The target was a bacterial lipoyl-binding domain-containing protein, with the sequence: MATDILLPKIGFSMTEAQIAEWLAEDGAQVEEGQPLYLLEADKSANEVESPASGTLRIIAQPGETYEVGTVLGTIE

The starting binder was a 116-residue nanobody, numbered here sequentially rather than by an antibody scheme: QLQLVESGGGLVQAGGSMRLSCAASGSLRIPAIGWHRQAPGKQRELVAAIIFGVAKYDDSVKGRFTISRDNTKNTVYLQMNSLKVEDTAVYYCARLDISTLEAIYWGQGTQVTVSS

This is the structural model for those sequences.
Amino acid sequence: MATDILLPKIGFSMTEAQIAEWLAEDGAQVEEGQPLYLLEADKSANEVESPASGTLRIIAQPGETYEVGTVLGTIE
Amino acid sequence: QLQLVESGGGLVQAGGSMRLSCAASGSLRIPAIGWHRQAPGKQRELVAAIIFGVAKYDDSVKGRFTISRDNTKNTVYLQMNSLKVEDTAVYYCARLDISTLEAIYWGQGTQVTVSS
Repeated sequence: MATDILLPKIGFSMTEAQIAEWLAEDGAQVEEGQPLYLLEADKSANEVESPASGTLRIIAQPGETYEVGTVLGTIE
Repeated sequence: QLQLVESGGGLVQAGGSMRLSCAASGSLRIPAIGWHRQAPGKQRELVAAIIFGVAKYDDSVKGRFTISRDNTKNTVYLQMNSLKVEDTAVYYCARLDISTLEAIYWGQGTQVTVSS
């Protein structure tokens, strides 16, 4: 079953954030808790961990800004 | 069934340190866990959270409290340094919703008392 990678609320007043970089390639095998992408919020980069183990499917593009709750990709 | 069990509370003098632990049973990994505190006569407030490995703090505890997670265990810690009398409260571990930071599930709470 696929798990959605949702953009998390990592700031108390945060409504959106920018994806700076994915730390794994599309199609790569990832493990739950593995650093998965860099999320820029409040002028700092935050390493966000994978929510599940499986095959990474990237949807969100580096350099783009998304709202909290947006599906950034899936783990299949 | 998920259970959150806090430990480590007690009595400490102002200026001292204390470390709280929150162990989750029945689940291997909870993506967002926070520590709330409730002082006498006040509402419960979120003071620290860890969300997919990212630590965030309320301004009242920044620089004094540190939240961390043991990557090999489903255990979250709150290291509290330079404690003040106003830090006296019941501290609750809670599973948080990743989109709202609202508590979904609460632990039993552990009392922290800071004496002058």

The site on the target comprised strand residues Leu6 and Asn46 to Glu49, the loop from Leu7 to Phe12, and further loop residues Glu32, Gly33, Pro51, Val68 and Gly69. All structures described here, like all gains, losses and ties in binding, were estimated by computation rather than measured. Each variant of the binder was built from, and compared with, the best design so far.

With histidine in place of both Arg29 and Gly53, predicted affinity fell sharply. Arg29, in CDR1, had rested against the target's Glu32 and formed a salt bridge with its Glu49, while Gly53, in CDR2, had only grazed target Glu47 and Glu49. The variant could not be placed reliably on the target, but histidine, shorter and mostly uncharged, was probably a poor substitute for arginine beside these acids.

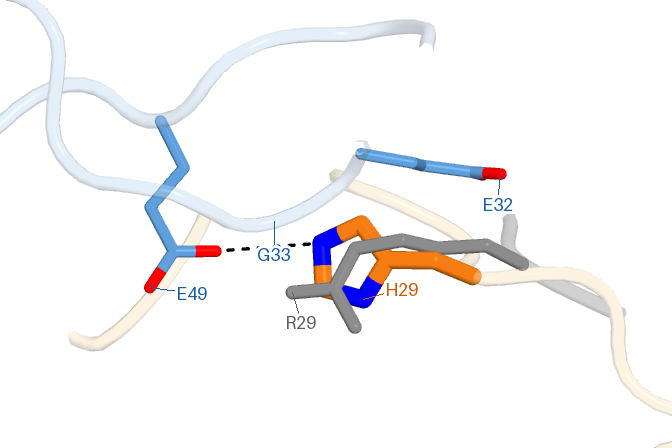
Histidine (orange) in place of Arg29 (gray), with target Glu32, Gly33 and Glu49 in blue. Only one of the repeated predictions is pictured each time, with dashes for its possible hydrogen bonds; the text follows the consensus of the predictions, so the two can differ.

The variant with leucine in place of Arg29 and isoleucine in place of Gly53 showed a large loss in predicted binding. No dependable model of the complex emerged. Leucine could not have kept the salt bridge to target Glu49, and isoleucine may have crowded the neighbouring strand, so either replacement could have been responsible.

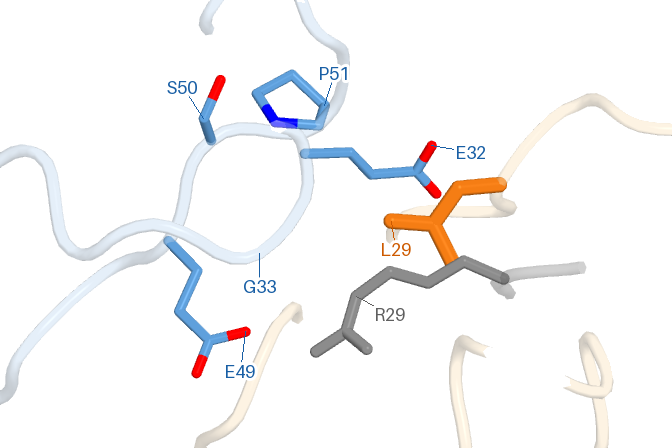
Leucine in place of Arg29, with target Glu32, Glu49 and Pro51.

Tyrosine in place of Arg29, together with proline in place of Ser99, was predicted to reduce affinity. Ser99, in CDR3, had made only glancing contact with target Lys9, Val68 and Gly69. The new arrangement was uncertain, leaving both the lost positive charge and proline's constraint on the loop as possible causes.

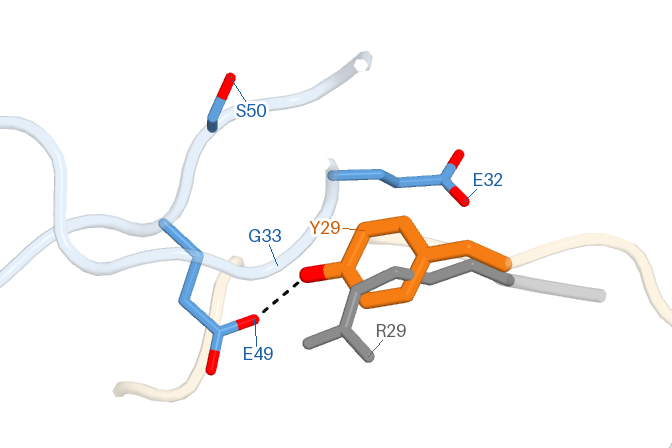
Tyrosine in place of Arg29, with target Glu32, Gly33 and Glu49.

With valine in place of Ile51 and glutamine in place of Lys56, modelled binding was far better than that of the starting design, and both replacements were carried forward. The original CDR2 residues had each lain against target Ile10. Valine kept that contact, while glutamine extended it to target Gly11 and Phe12. Broader coverage of this loop was a plausible source of the gain, although the two replacements were not separated.

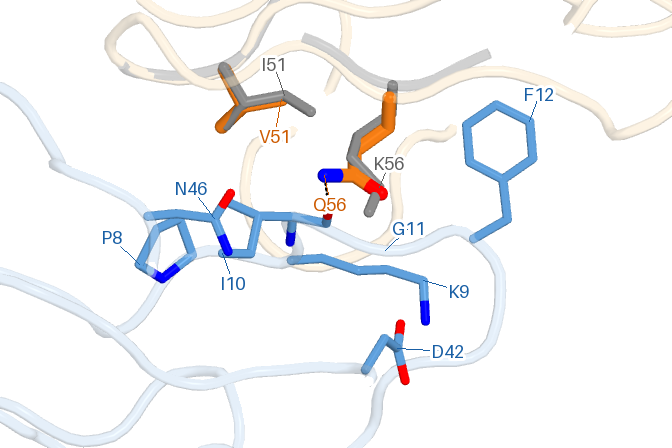
Valine in place of Ile51 and glutamine in place of Lys56, with target Ile10, Gly11 and Phe12.

With tyrosine in place of Ile98, computed affinity went down. The tyrosine retained isoleucine's contact with target Leu6 and its main-chain hydrogen bond to target Lys9, and it also reached the target's Pro8 and bonded to its Leu6 backbone. Elsewhere, however, binder Phe52 lost its main-chain bond to target Glu49, and binder Val54 left target Val48. Accommodating the ring in CDR3 appeared to pull CDR2 off the strand.

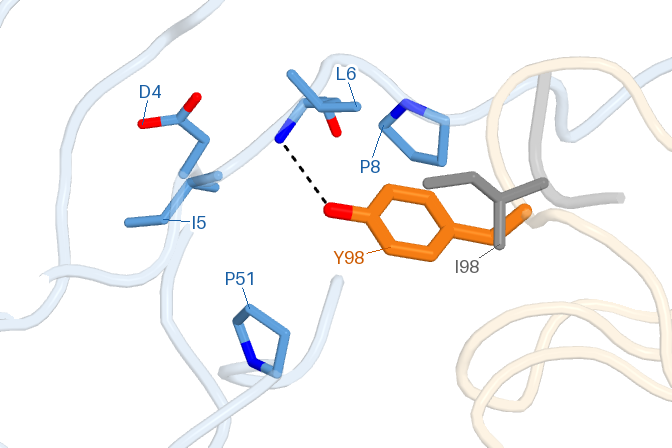
Tyrosine in place of Ile98, with target Leu6, Pro8 and Pro51.

For leucine in place of Gly53 combined with tyrosine in place of Ser99, the predicted result was a large loss of binding. Two small residues, which had merely brushed target Glu49 and the patch around target Val68 respectively, became bulky at once. Crowding was conceivable, but there was no trustworthy structure in which to locate it.

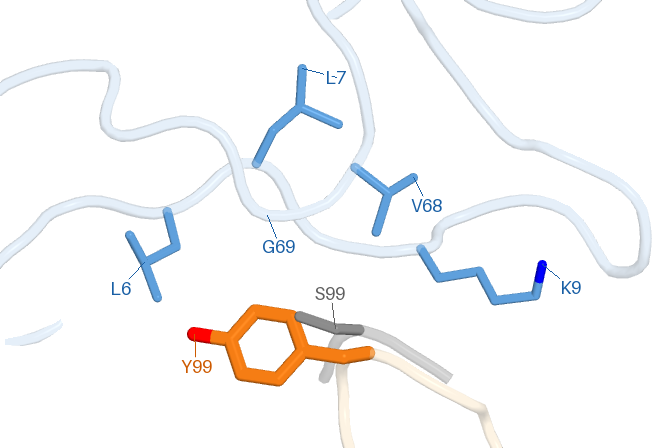
Tyrosine in place of Ser99, with target Leu6, Lys9, Val68 and Gly69.

Leucine in place of Ser99 was predicted to enhance affinity, and it was retained. Where serine had scarcely reached the surface, leucine settled against target Leu6, Val68 and Gly69. Covering this nonpolar patch apparently outweighed the contacts lost between binder Ile98 and target Leu6, and between binder Gln56 and target Gly11.

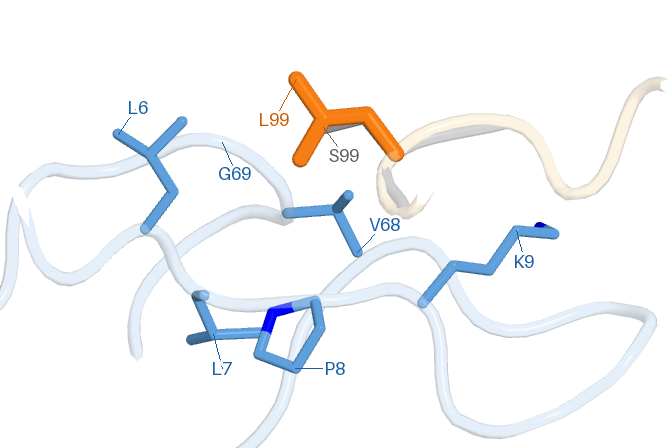
Leucine in place of Ser99, with target Leu6, Val68 and Gly69.

With lysine in place of Phe52 and tyrosine in place of Asp58, expected binding was far worse than that of the best design so far. Phe52 had nestled among target Pro8, Val48 and Pro51, whereas Asp58 had only skirted target Phe12. The variant yielded no reliable complex. A charge in the hydrophobic seat of Phe52 seemed the likelier cause, though the tyrosine could not be excluded.

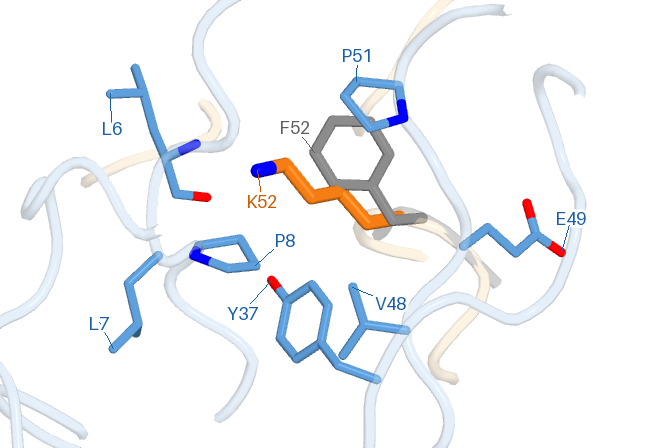
Lysine in place of Phe52, laid onto the earlier design's pose, with target Pro8, Val48 and Pro51.

With valine in place of Ile98 and tyrosine in place of Leu101, predicted affinity dropped steeply. Valine preserved the main-chain bond to target Lys9. Tyrosine kept leucine's contacts with the target's Lys9 and Phe12 and added hydrogen bonds to its backbone at Lys9 and Gly11. Meanwhile, binder Gln56 regained target Gly11 but lost both target Phe12 and a hydrogen bond to the backbone of target Ile10. The ring may have competed with glutamine for the loop, although shortening residue 98 could also have mattered.

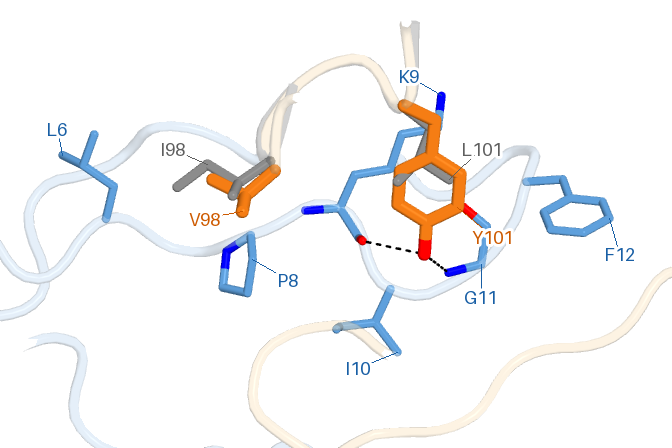
Valine in place of Ile98 and tyrosine in place of Leu101, with target Lys9, Gly11 and Phe12.

The variant with glycine in place of Leu28 and aspartate in place of Gln56 gave a gain in computed binding and became the best design so far. Residue 28 made no persistent contact in either form. Glutamine had leaned on target Ile10 and Phe12 and bonded to the target backbone from Lys9 to Gly11; aspartate instead lay against the target's Gly11 and Phe12 and bonded to its Phe12 backbone. A short hydrogen-bond acceptor may have suited this part of the loop, but an indirect effect of glycine on CDR1 remained possible.

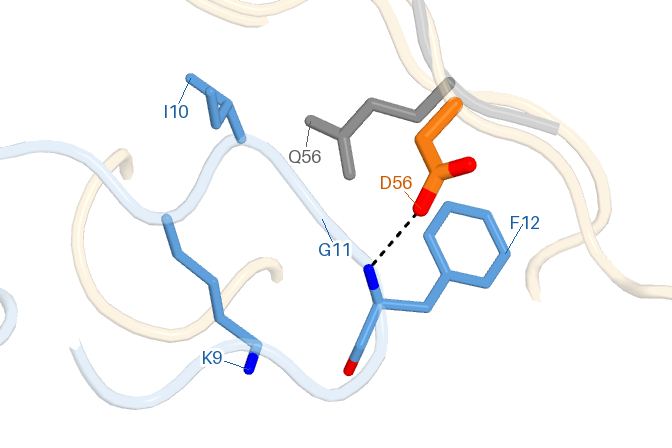
Aspartate in place of Gln56, with the target loop from Lys9 to Phe12.

Lysine in place of Gly53 was predicted to reduce affinity greatly. Glycine had hardly met target Glu49, whereas lysine formed a salt bridge with target Glu47. Yet binder Phe52 lost its main-chain bond to target Glu49 and its contact with target Pro51, and binder Arg29 left target Glu32. New contacts of binder Ala49 with target Phe12 and binder Ile98 with target Pro8 suggested that the nanobody had shifted to make room, at a cost the charge pair did not repay.

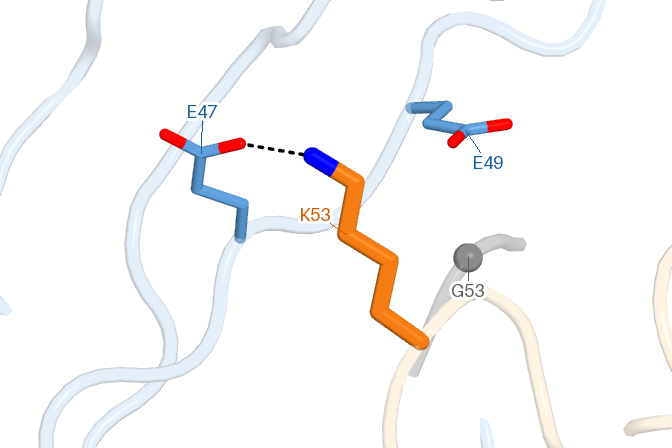
Lysine in place of Gly53, with target Glu47 and Glu49.

With valine in place of Gly28 and glutamine in place of Asp56, modelled binding was worse than that of the best design so far. Residue 28 again had no lasting contact. Glutamine touched target Ile10 as well as Gly11 and Phe12, but the hydrogen bond moved from the target's Phe12 backbone to its Ile10. This supported the pairing of Gly28 and Asp56 in the binder without showing which mattered more.

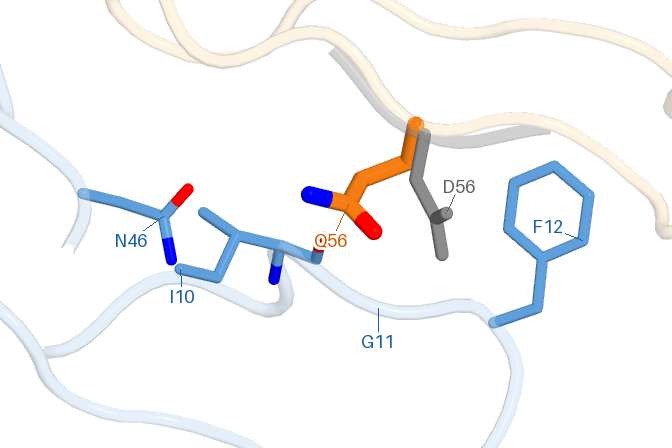
Glutamine in place of Asp56, with target Ile10, Gly11 and Phe12.

With threonine in place of Phe52 and lysine in place of Gly53, expected affinity went far down. Lysine formed salt bridges with target Glu47 and Glu49, but threonine only skimmed target Glu47 and Val48. The aromatic packing and main-chain bond of Phe52 were gone, and binder Val54 lost target Val48. Exposed charge pairs seemed a poor exchange for a close fit along the strand.

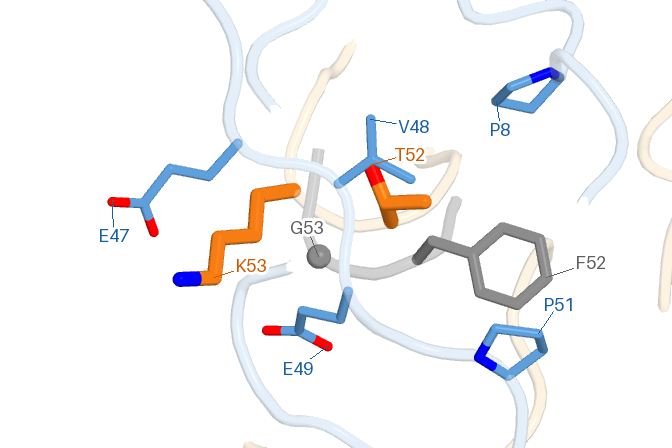
Threonine in place of Phe52 and lysine in place of Gly53, with target Glu47, Val48 and Glu49.

For tyrosine in place of Ala49 together with methionine in place of Val54, the outcome was a large predicted loss of binding. Binder Ala49 had sat at the fringe of target Phe12, and Val54 had fitted against target Ile10, Asn46 and Val48. Both replacements added bulk to CDR2, but without a credible model the contacts could not explain the result.

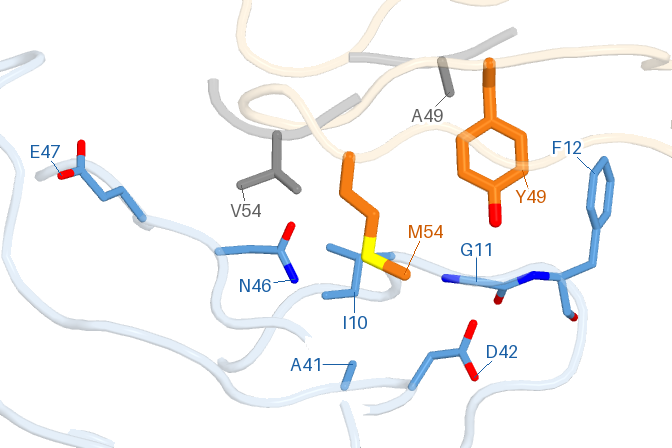
Tyrosine in place of Ala49 and methionine in place of Val54, with target Ile10, Phe12 and Asn46.

Threonine in place of Gly53, with leucine in place of Tyr57, was predicted to weaken affinity severely. Residue 57 remained in marginal contact with target Phe12. Threonine gained a hydrogen bond to the backbone of target Glu47, but binder Arg29 and Phe52 lost the same interactions as with lysine alone at position 53. Such similar responses to unlike side chains suggested a lack of space there.

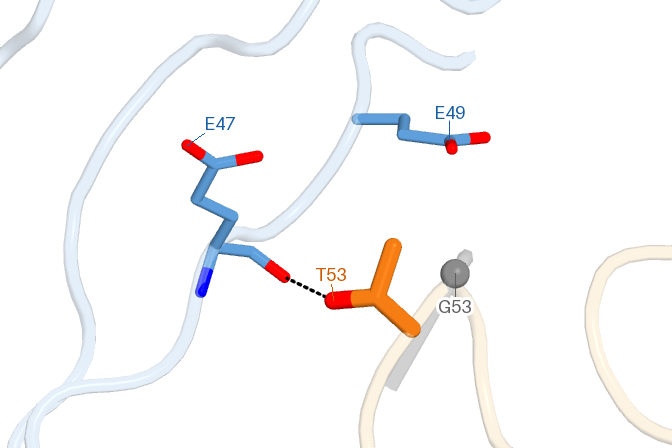
Threonine in place of Gly53, with target Glu47 and Glu49.

With asparagine in place of Phe52, computed binding was weaker than that of the best design so far. Asparagine retained the main-chain bond to target Glu49 and contact with target Val48, but no longer packed against target Pro8, Glu49 or Pro51. Because the bond survived, this single replacement implied that the large nonpolar ring contributed in itself.

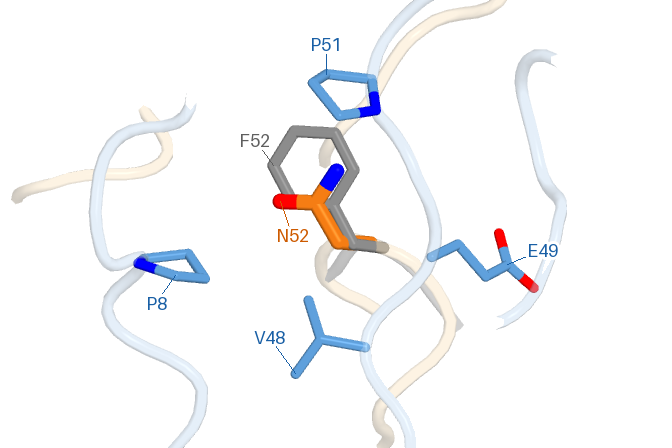
Asparagine in place of Phe52, with target Pro8, Val48, Glu49 and Pro51.

With methionine in place of Leu101, predicted affinity held about steady, and leucine was kept. Methionine maintained the contacts with target Lys9 and Phe12 and added target Ile10 and Gly11. Either hydrophobic chain appeared adequate, with methionine's wider reach perhaps offset by its greater flexibility.

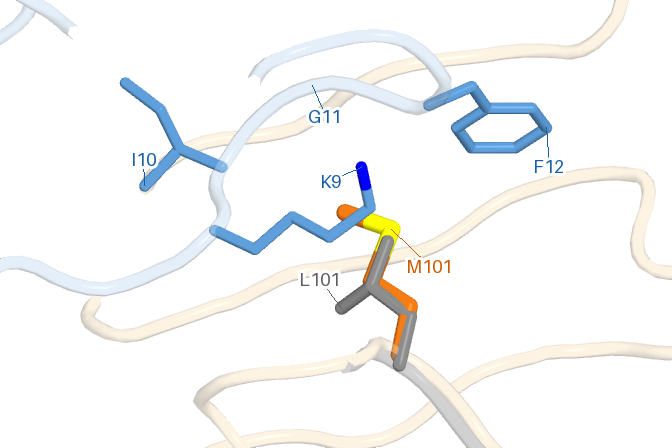
Methionine in place of Leu101, with the target loop from Lys9 to Phe12.

The variant with isoleucine in place of Val51 and arginine in place of Val54 showed a loss in modelled binding. Residue 51 stayed against target Ile10. Arginine kept valine's contacts with target Ile10 and Asn46 but gave up target Val48, forming a salt bridge with the target's Asp42 and hydrogen bonds to its Ile10 and Ala41 backbone. Binder Phe52 lost target Pro51 and the main-chain bond to target Glu49, and binder Arg29 lost target Glu32. The new polar contacts seemed to come at the expense of strand pairing, though neither replacement was tested alone.

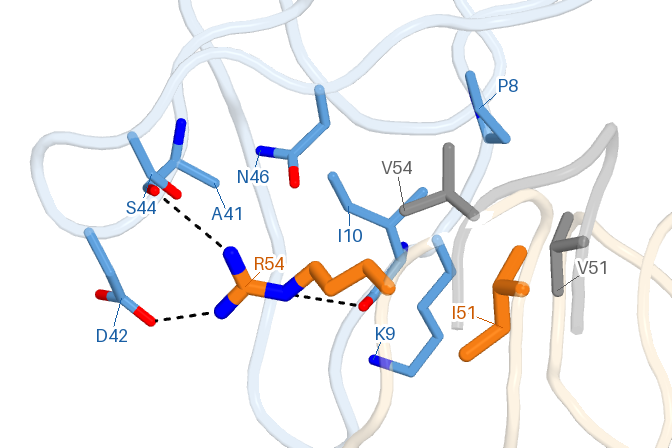
Isoleucine in place of Val51 and arginine in place of Val54, with target Ile10, Ala41, Asp42 and Asn46.

The best design overall carried glycine in place of Leu28, valine in place of Ile51, aspartate in place of Lys56 and leucine in place of Ser99. It was predicted to bind far better than the starting design, through a confidently modelled interface, and had the sequence: QLQLVESGGGLVQAGGSMRLSCAASGSGRIPAIGWHRQAPGKQRELVAAIVFGVADYDDSVKGRFTISRDNTKNTVYLQMNSLKVEDTAVYYCARLDILTLEAIYWGQGTQVTVSS

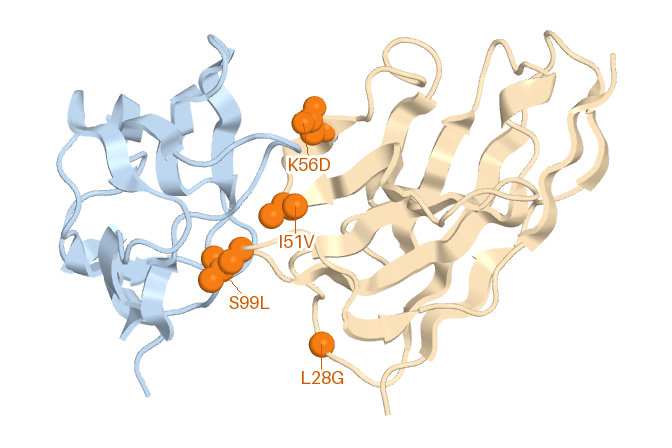
The final complex, with the target in pale blue, the binder in pale orange and the side chains that differ from the start as orange spheres.

Taken together, the predictions favored a binder that held both the target's Asn46 to Glu49 strand and its Leu7 to Phe12 loop. Along the strand, they preferred an aromatic ring at binder position 52, with its backbone bonded to target Glu49, followed by glycine at 53 and a compact hydrophobic residue at 54. Arginine at 29 complemented target Glu32 and Glu49, although it was never replaced alone. Along the loop, the favored binder set Val51 against target Ile10, Asp56 against target Gly11 and Phe12, and the backbone of Ile98 against target Lys9, with the evidence for positions 51 and 56 coming only from paired replacements. Leucine at 99 covered target Leu6, Val68 and Gly69, while leucine or methionine at 101 served against target Phe12, which binder Leu46 and Asp58 also flanked.

The predictions disfavored every variant with a side chain at binder position 53 or a polar residue at 52, as well as tyrosine at 98. Larger residues at 49 and 54 and tyrosine at 99 or 101 also fared poorly, though they were tried only in combination. Above all, added salt bridges and hydrogen bonds brought no predicted benefit when the main-chain pairing of binder residue 52 with target Glu49 was lost.